Researcher: The target is a DUF982 domain-containing protein from Microvirga brassicacearum, possibly just one domain of it. The site is mostly helical and mixes charged and hydrophobic side chains.

Target sequence: MTGQAFSGPVVVCTRAGRRIVSRVDEAAEILLYEVPGMAQGDHLVRTAMKACHDVLQGRGELENARTIFEAAMREVGLLAD

Starting minibinder, 68 residues: SMKEIIEVLKKGAKIASKADIPKELQSSFEKYKEKVKKEEVTEEEAKEAQKLKNTIIAKQLEKVLSQN

Here is the predicted structure of the unmutated complex.
């Protein structure tokens, strides 16, 4: 389904700079292409990938994906807020 | 807004350059790339392009997650 918006943004800092992540498709892009290789094997990062995939397929909860994405970003040191 | 939708479509084009686009979606994706470049996208076209972007992202996530 077209990019569903989180209830509030998650702000991250990647090599591409400061990113204001407001949508599940944007979070998936971060997880796929902007997380450092050392962090891509992280279990919580992969759990965030699964949560985002579920939302994109119409069977996941948007705020669950936001919560897991934020936790993953915090764990790997990319969370700006 | 239409400006936000156009920005999302530009990101979709960038993702496609990093991933294999299924053959059945390639012509649709190229059509929207040209319209986004010219900023001549209707609201309906923007919704279809966002759906295409989401499909591409979902397929890439499946690929990465299957590589345990």
């Amino acid at each position: 389904m077209t990019g569903q918006a989180f209830s509030g943004p998650v702000v991250v800092c990647t090599r591409a700079g400061r990113r204001i992540v407001s949508r599940v498709d944007e979070a998936a892009e971060i997880l796929l292409y902007e997380v450092p290789g050392m962090a891509q094997g992280d279990h919580l990062v992969r759990t965030a990938m699964k949560a985002c995939h579920d939302v994109l397929q119409g069977r996941g909860e948007l705020e669950n994906a936001r919560t897991i994405f934020e936790a993953a970003m915090r764990e790997v040191g990319l969370l700006a807020d | 807004s239409m400006k936000e939708i156009i920005e999302v479509l530009k990101k979709g084009a960038k993702i496609a350059s990093k991933a294999d686009i299924p053959k059945e979606l390639q012509s649709s994706f190229e059509k929207y790339k040209e319209k986004v470049k010219k900023e001549e996208v209707t609201e309906e076209e923007a919704k279809e392009a966002q759906k295409l972007k989401n499909t591409i992202i979902a397929k890439q996530l499946e690929k990465v997650l299957s590589q345990n």

How do they meet?

Modeller: All structures and outcomes here are computed, so experiments might show something different. The binder's third helix lays Ile57, Leu61, Val64 and Leu65 along a patch including target Leu32, Met49 and Leu56. Binder Lys53 pairs with target Asp25 and Glu29, while Ile15, on the binder's first helix, rests against target Glu29 and Tyr33.

Researcher: Would the binder swaps Lys3Glu/Asn68Gln tighten or loosen the predicted grip?

Modeller: Neither, likely. The first-helix charge reversal has no steady partner, and Gln68 at the binder's tail only grazes target Arg46. The starting design remains the current lead.

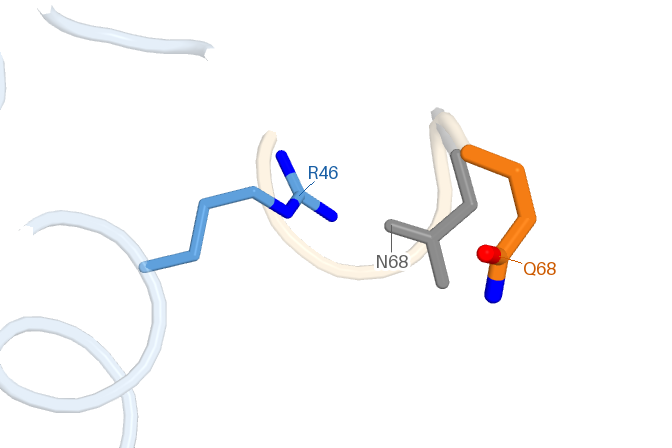
Asn68Gln beside target Arg46, with the old side chain gray, the new one orange and the target blue. Only one of the repeated predictions is pictured each time, with dashes for its possible hydrogen bonds; some don't hold up in repeat predictions, and the text doesn't count them.

Researcher: I'm curious whether Lys47Arg/Lys53Arg/Leu65Gln holds the target more firmly than the current lead.

Modeller: No, just as firmly, by prediction, so the lead stands. In the third helix, position 47 stays out of contact, and Arg53 keeps the positive charge and both salt bridges. Gln65 only brushes target Arg46, Met49 and Lys50, where leucine packs. Added packing by binder Arg53 might offset that loss.

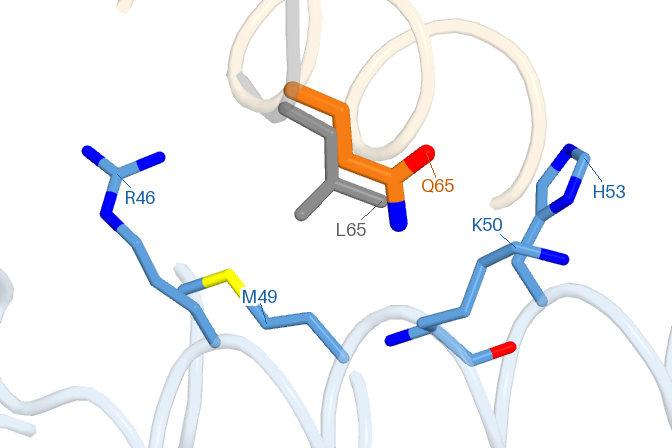
Leu65Gln with target Arg46, Met49, Lys50 and His53.

Researcher: Verdict on Asn68Gln alone?

Modeller: Neutral in the prediction, and not kept. Neither amide finds a steady partner, so lengthening this terminal side chain seems to offer little.

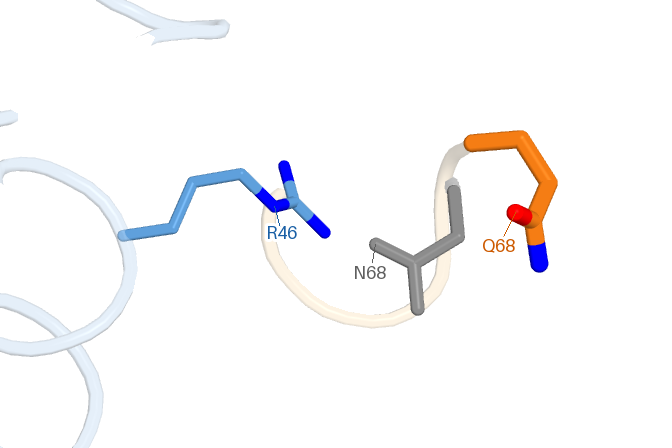
Asn68Gln near target Arg46.

Researcher: How should Ile6Leu/Val8Ala/Thr55Ser rank against the current lead?

Modeller: Above it in predicted binding, and all three swaps carry forward. Positions 6 and 8 in the first helix and 55 in the third have no lasting target contact before or after, so contacts don't explain the gain. Replacing beta-branched residues often favors a helix, which may help here.

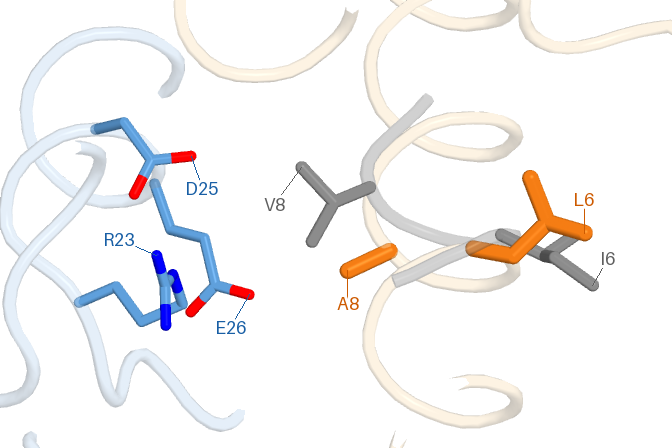
Val8Ala and Ile6Leu with target Arg23, Asp25 and Glu26.

Researcher: Is it correct that Leu61Met outperforms the current lead?

Modeller: No, it is predicted to underperform, so leucine stays. Binder Leu61 sits against target Leu32, Met49 and His53. Methionine keeps those partners and also reaches target Ala28, but its longer, more flexible chain may fit less snugly or cost more to hold still.

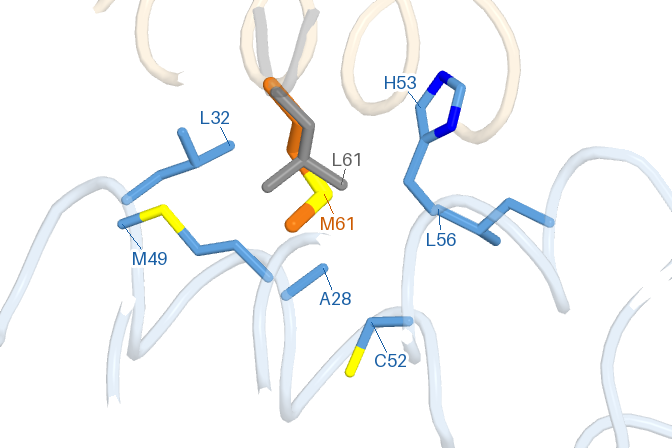
Leu61Met among target Ala28, Leu32, Met49 and His53.

Researcher: Is Met2Ile/Ser17Glu likely to gain or lose affinity?

Modeller: It is expected to gain, and becomes the current lead. Neither first-helix position touches the target steadily, before or after. Binder Ile15 picks up packing against target Glu34, suggesting an indirect effect that can't be assigned to either swap.

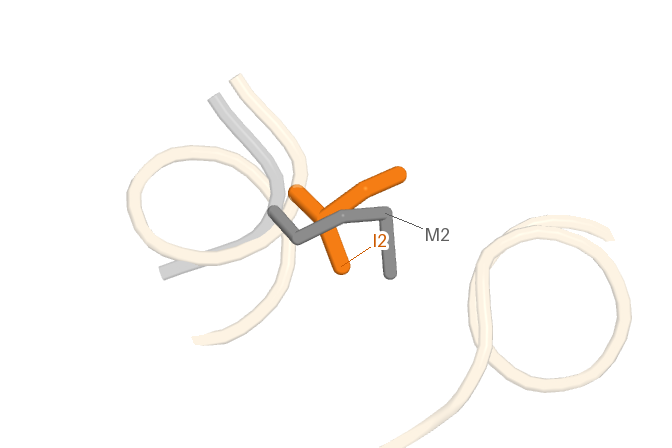
Met2Ile, with no target residue close enough to draw.

Researcher: Would Lys47Phe/Val64Pro/Leu65His tighten or loosen the grip?

Modeller: Loosen it greatly, by prediction, so the lead stays. In the lead, binder Val64 and Leu65 both touch target Met49 and make backbone hydrogen bonds to target Arg46. This candidate can't be placed reliably, so its contacts are unknown. Proline may disrupt the third helix, and histidine is a more polar neighbor than leucine.

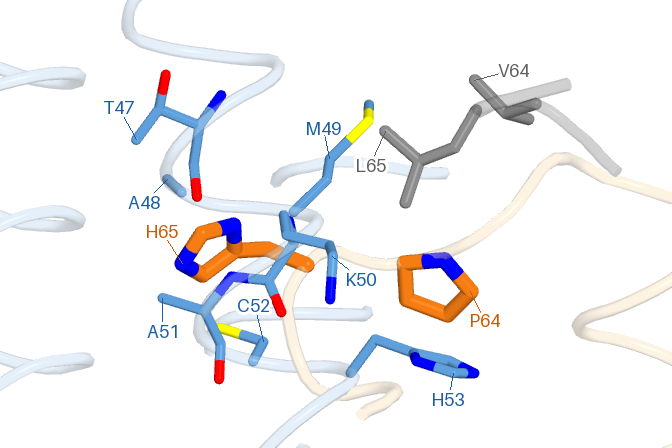
Leu65His and Val64Pro laid onto the earlier pose, near target Met49, Lys50 and His53.

Researcher: Does Ile21Met/Ala58Gly/Gln67Leu leave the target bound more firmly?

Modeller: No, far less firmly as modelled, and it is dropped. The binder's loop position 21 loses its packing against target Tyr33, and position 67 its backbone hydrogen bond to target Arg46. Binder Ala16 and Gln60 also let go of that tyrosine. Glycine at 58 only skims target His53 and may destabilize the third helix.

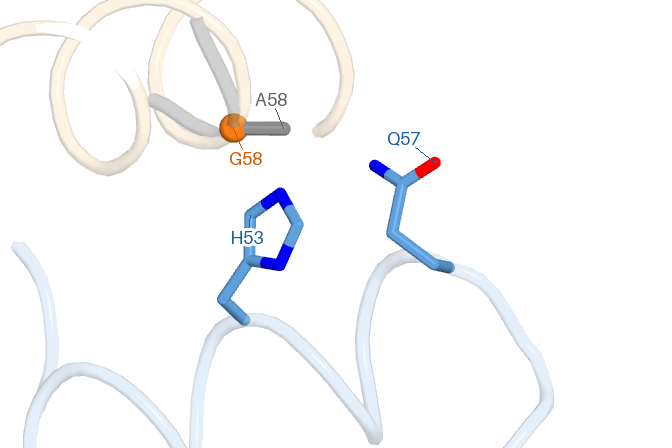
Ala58Gly with target His53 and Gln57.

Researcher: Verdict on Gln50Glu/Asn54Thr/Glu62His?

Modeller: Strongly detrimental to predicted binding, so none is kept. On the third helix, position 50 trades a hydrogen bond to target Asp25 for a salt bridge to target Arg23, and Thr54 adds a hydrogen bond to target Gln4. But position 62 loses its hydrogen bond and packing with target His53. The new polar links apparently don't repay the losses.

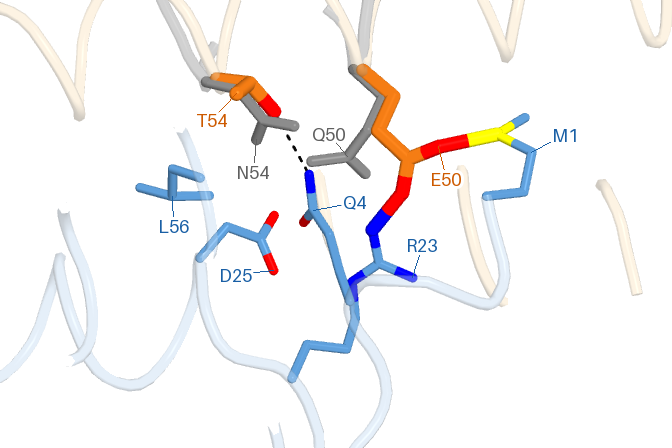
Gln50Glu and Asn54Thr with target Gln4, Arg23, Asp25 and Leu56.

Researcher: Where does Ala19Val/Tyr32Leu rank against the current lead?

Modeller: Far below it in computed binding, leaving the lead unchanged. The binder's loop position 19 still meets target Tyr33, but binder Ala16 and Ile21 no longer do, perhaps because valine crowds them. In the second helix, position 32 loses a faint touch on target Glu29. Either swap could be responsible.

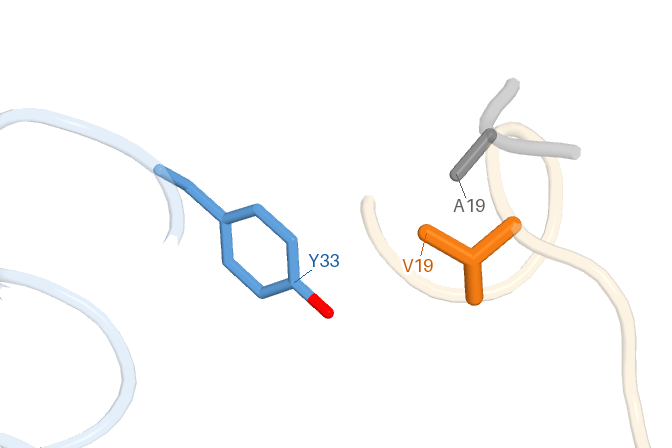
Ala19Val beside target Tyr33, with the old binder laid onto the new pose.

Researcher: Is it correct that Asn54Glu/Ala58Thr/Leu65Phe outperforms the current lead?

Modeller: No, it is predicted to underperform badly and is set aside. Binder Glu54 gains a salt bridge to target Arg23 but lies near target Asp25, which may repel it. Position 58 still makes only light contact. Binder Phe65 packs toward target His53 and gives up leucine's hold on target Arg46, possibly because of its bulk.

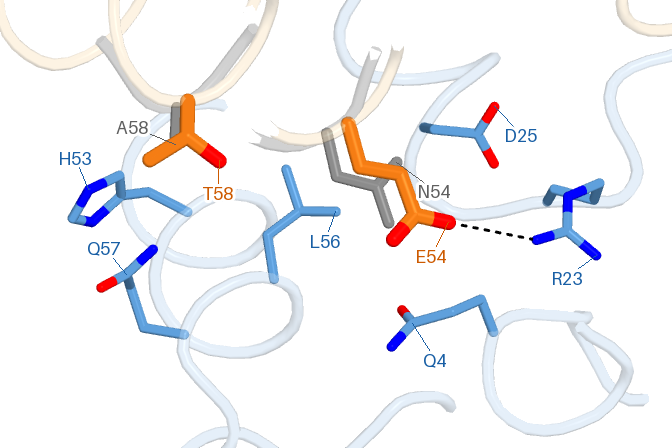
Asn54Glu and Ala58Thr with target Arg23, Asp25, His53 and Leu56.

Researcher: Assess whether Lys11Glu/Gly12Leu gains or loses affinity.

Modeller: It is expected to lose, so the lead holds. On the first helix, Lys11 sits near a like charge, target Arg19. Glutamate pairs with target Arg23 instead, but also approaches target Asp25, Glu26 and Glu29, where repulsion may outweigh that bridge. Binder Leu12 finds no steady partner, whereas glycine grazes target Glu29.

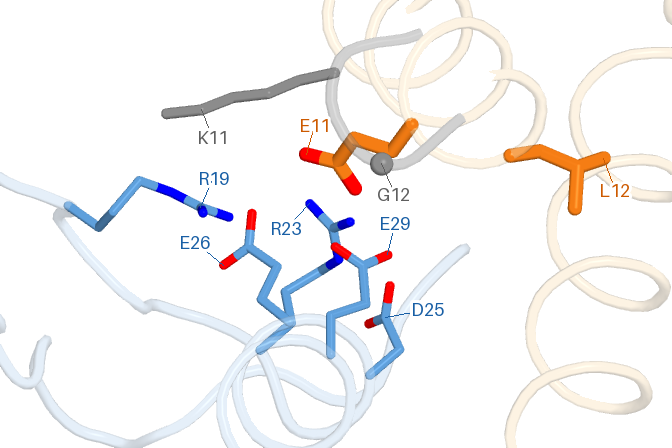
Lys11Glu and Gly12Leu with target Arg19, Arg23, Asp25, Glu26 and Glu29.

Researcher: Would Tyr32Phe/Leu61Lys tighten or loosen the grip?

Modeller: Loosen it sharply, the predictions say, and neither swap stays. No dependable binding arrangement emerges. Lysine would bring a charge to where binder Leu61 meets target Leu32 and Met49, a plausible cause, though removing the hydroxyl of binder Tyr32 isn't tested separately.

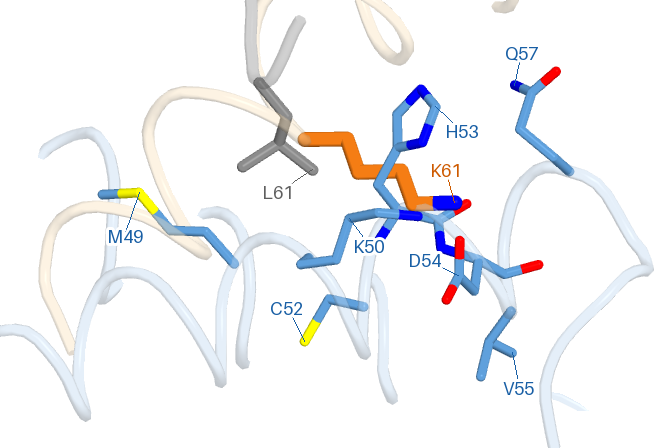
Leu61Lys laid onto the earlier pose, near target Met49, Cys52 and His53.

Researcher: Does Lys31Glu hold the target more firmly than the current lead?

Modeller: Yes, more firmly as modelled, and it carries forward. Neither side chain at this second-helix position contacts the target steadily, so the interface offers no explanation. A changed charge balance within the binder is one possibility.

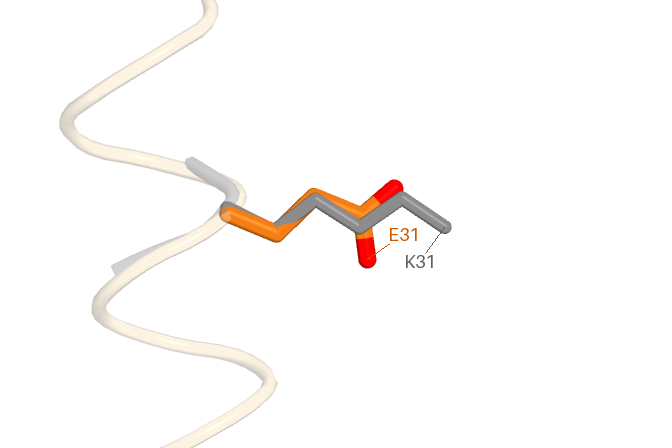
Lys31Glu, with no target residue near enough to show.

Researcher: Verdict on Lys47Arg/Gln50Asn?

Modeller: Strongly detrimental by prediction, so the lead stays. Binder Lys47 now rests against target Met1, a contact arginine lacks. The shorter amide at 50 hydrogen-bonds to target Arg23 instead of Asp25. Lys47Arg appears in an earlier neutral candidate, which casts suspicion on position 50, although the background differs.

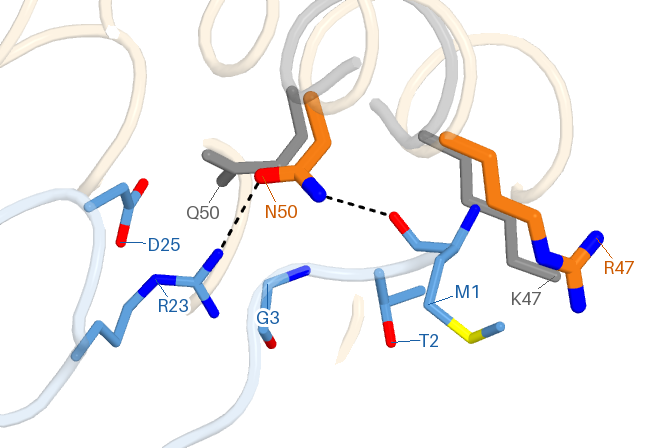
Gln50Asn and Lys47Arg with target Met1, Arg23 and Asp25.

Researcher: How should Ala13Leu/Lys53Phe/Ile57Leu rank against the current lead?

Modeller: Above it in predicted binding, making it the new lead. Binder Phe53 gives up both salt bridges and, like Leu13, has no steady target contact. Binder Leu57 keeps target Leu56 and exchanges target Leu32 for Asp25 and Ala28. Meanwhile binder Ala8 gains a backbone hydrogen bond to target Arg23, and binder Lys11 a salt bridge to target Glu26. The first helix may settle more favorably, but no single swap can take the credit.

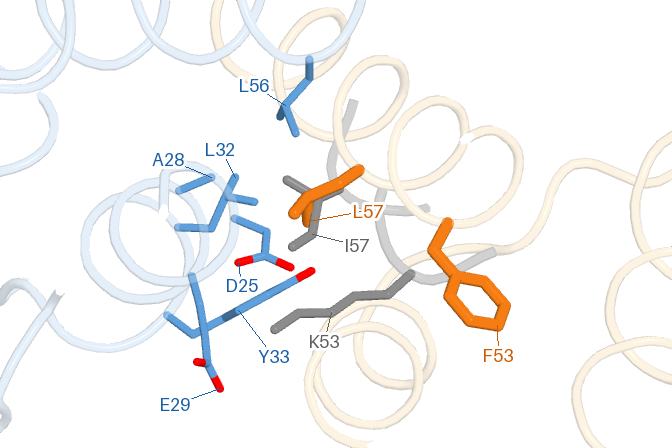
Ile57Leu and Lys53Phe with target Asp25, Ala28, Glu29, Leu32 and Leu56.

Researcher: Which design is best overall?

Modeller: That one, with a confident modelled interface and far better predicted binding than the start. It carries Met2Ile/Ile6Leu/Val8Ala/Ala13Leu/Ser17Glu/Lys31Glu/Lys53Phe/Thr55Ser/Ile57Leu.

Final sequence: SIKEILEALKKGLKIAEKADIPKELQSSFEEYKEKVKKEEVTEEEAKEAQKLFNSILAKQLEKVLSQN

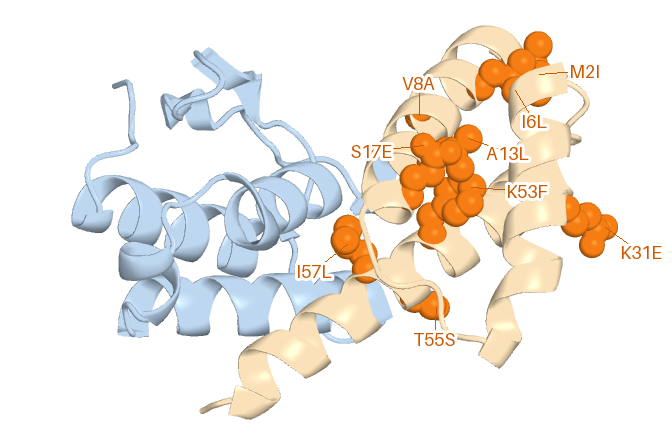
The whole final complex, target pale blue and binder pale orange, with side chains that differ from the start as orange spheres.

Researcher: What does this target want from a binder?

Modeller: The predictions favor an aliphatic stripe at binder positions 57, 61, 64 and 65, covering target Leu32, Met49 and Leu56. Leucine at 61 has the clearest support, while 65 tolerates glutamine in one combination. Around that stripe they favor hydrogen bonds, from binder Gln50 and Asn54 to target Gln4 and from binder Glu62 to target His53. The first helix supplies hydrophobic Ile15 and positive Lys11 and Lys18 against target Glu26 and Glu29. Swaps without direct contacts can help too, and the salt bridges at binder 53 appear dispensable.

The predictions disfavor methionine at binder 61. With less certainty, since these swaps come in groups, they also disfavor a charge there, proline or glycine in the third helix's binding face, and acids at 11, 50 or 54, close to the target's own acidic patch.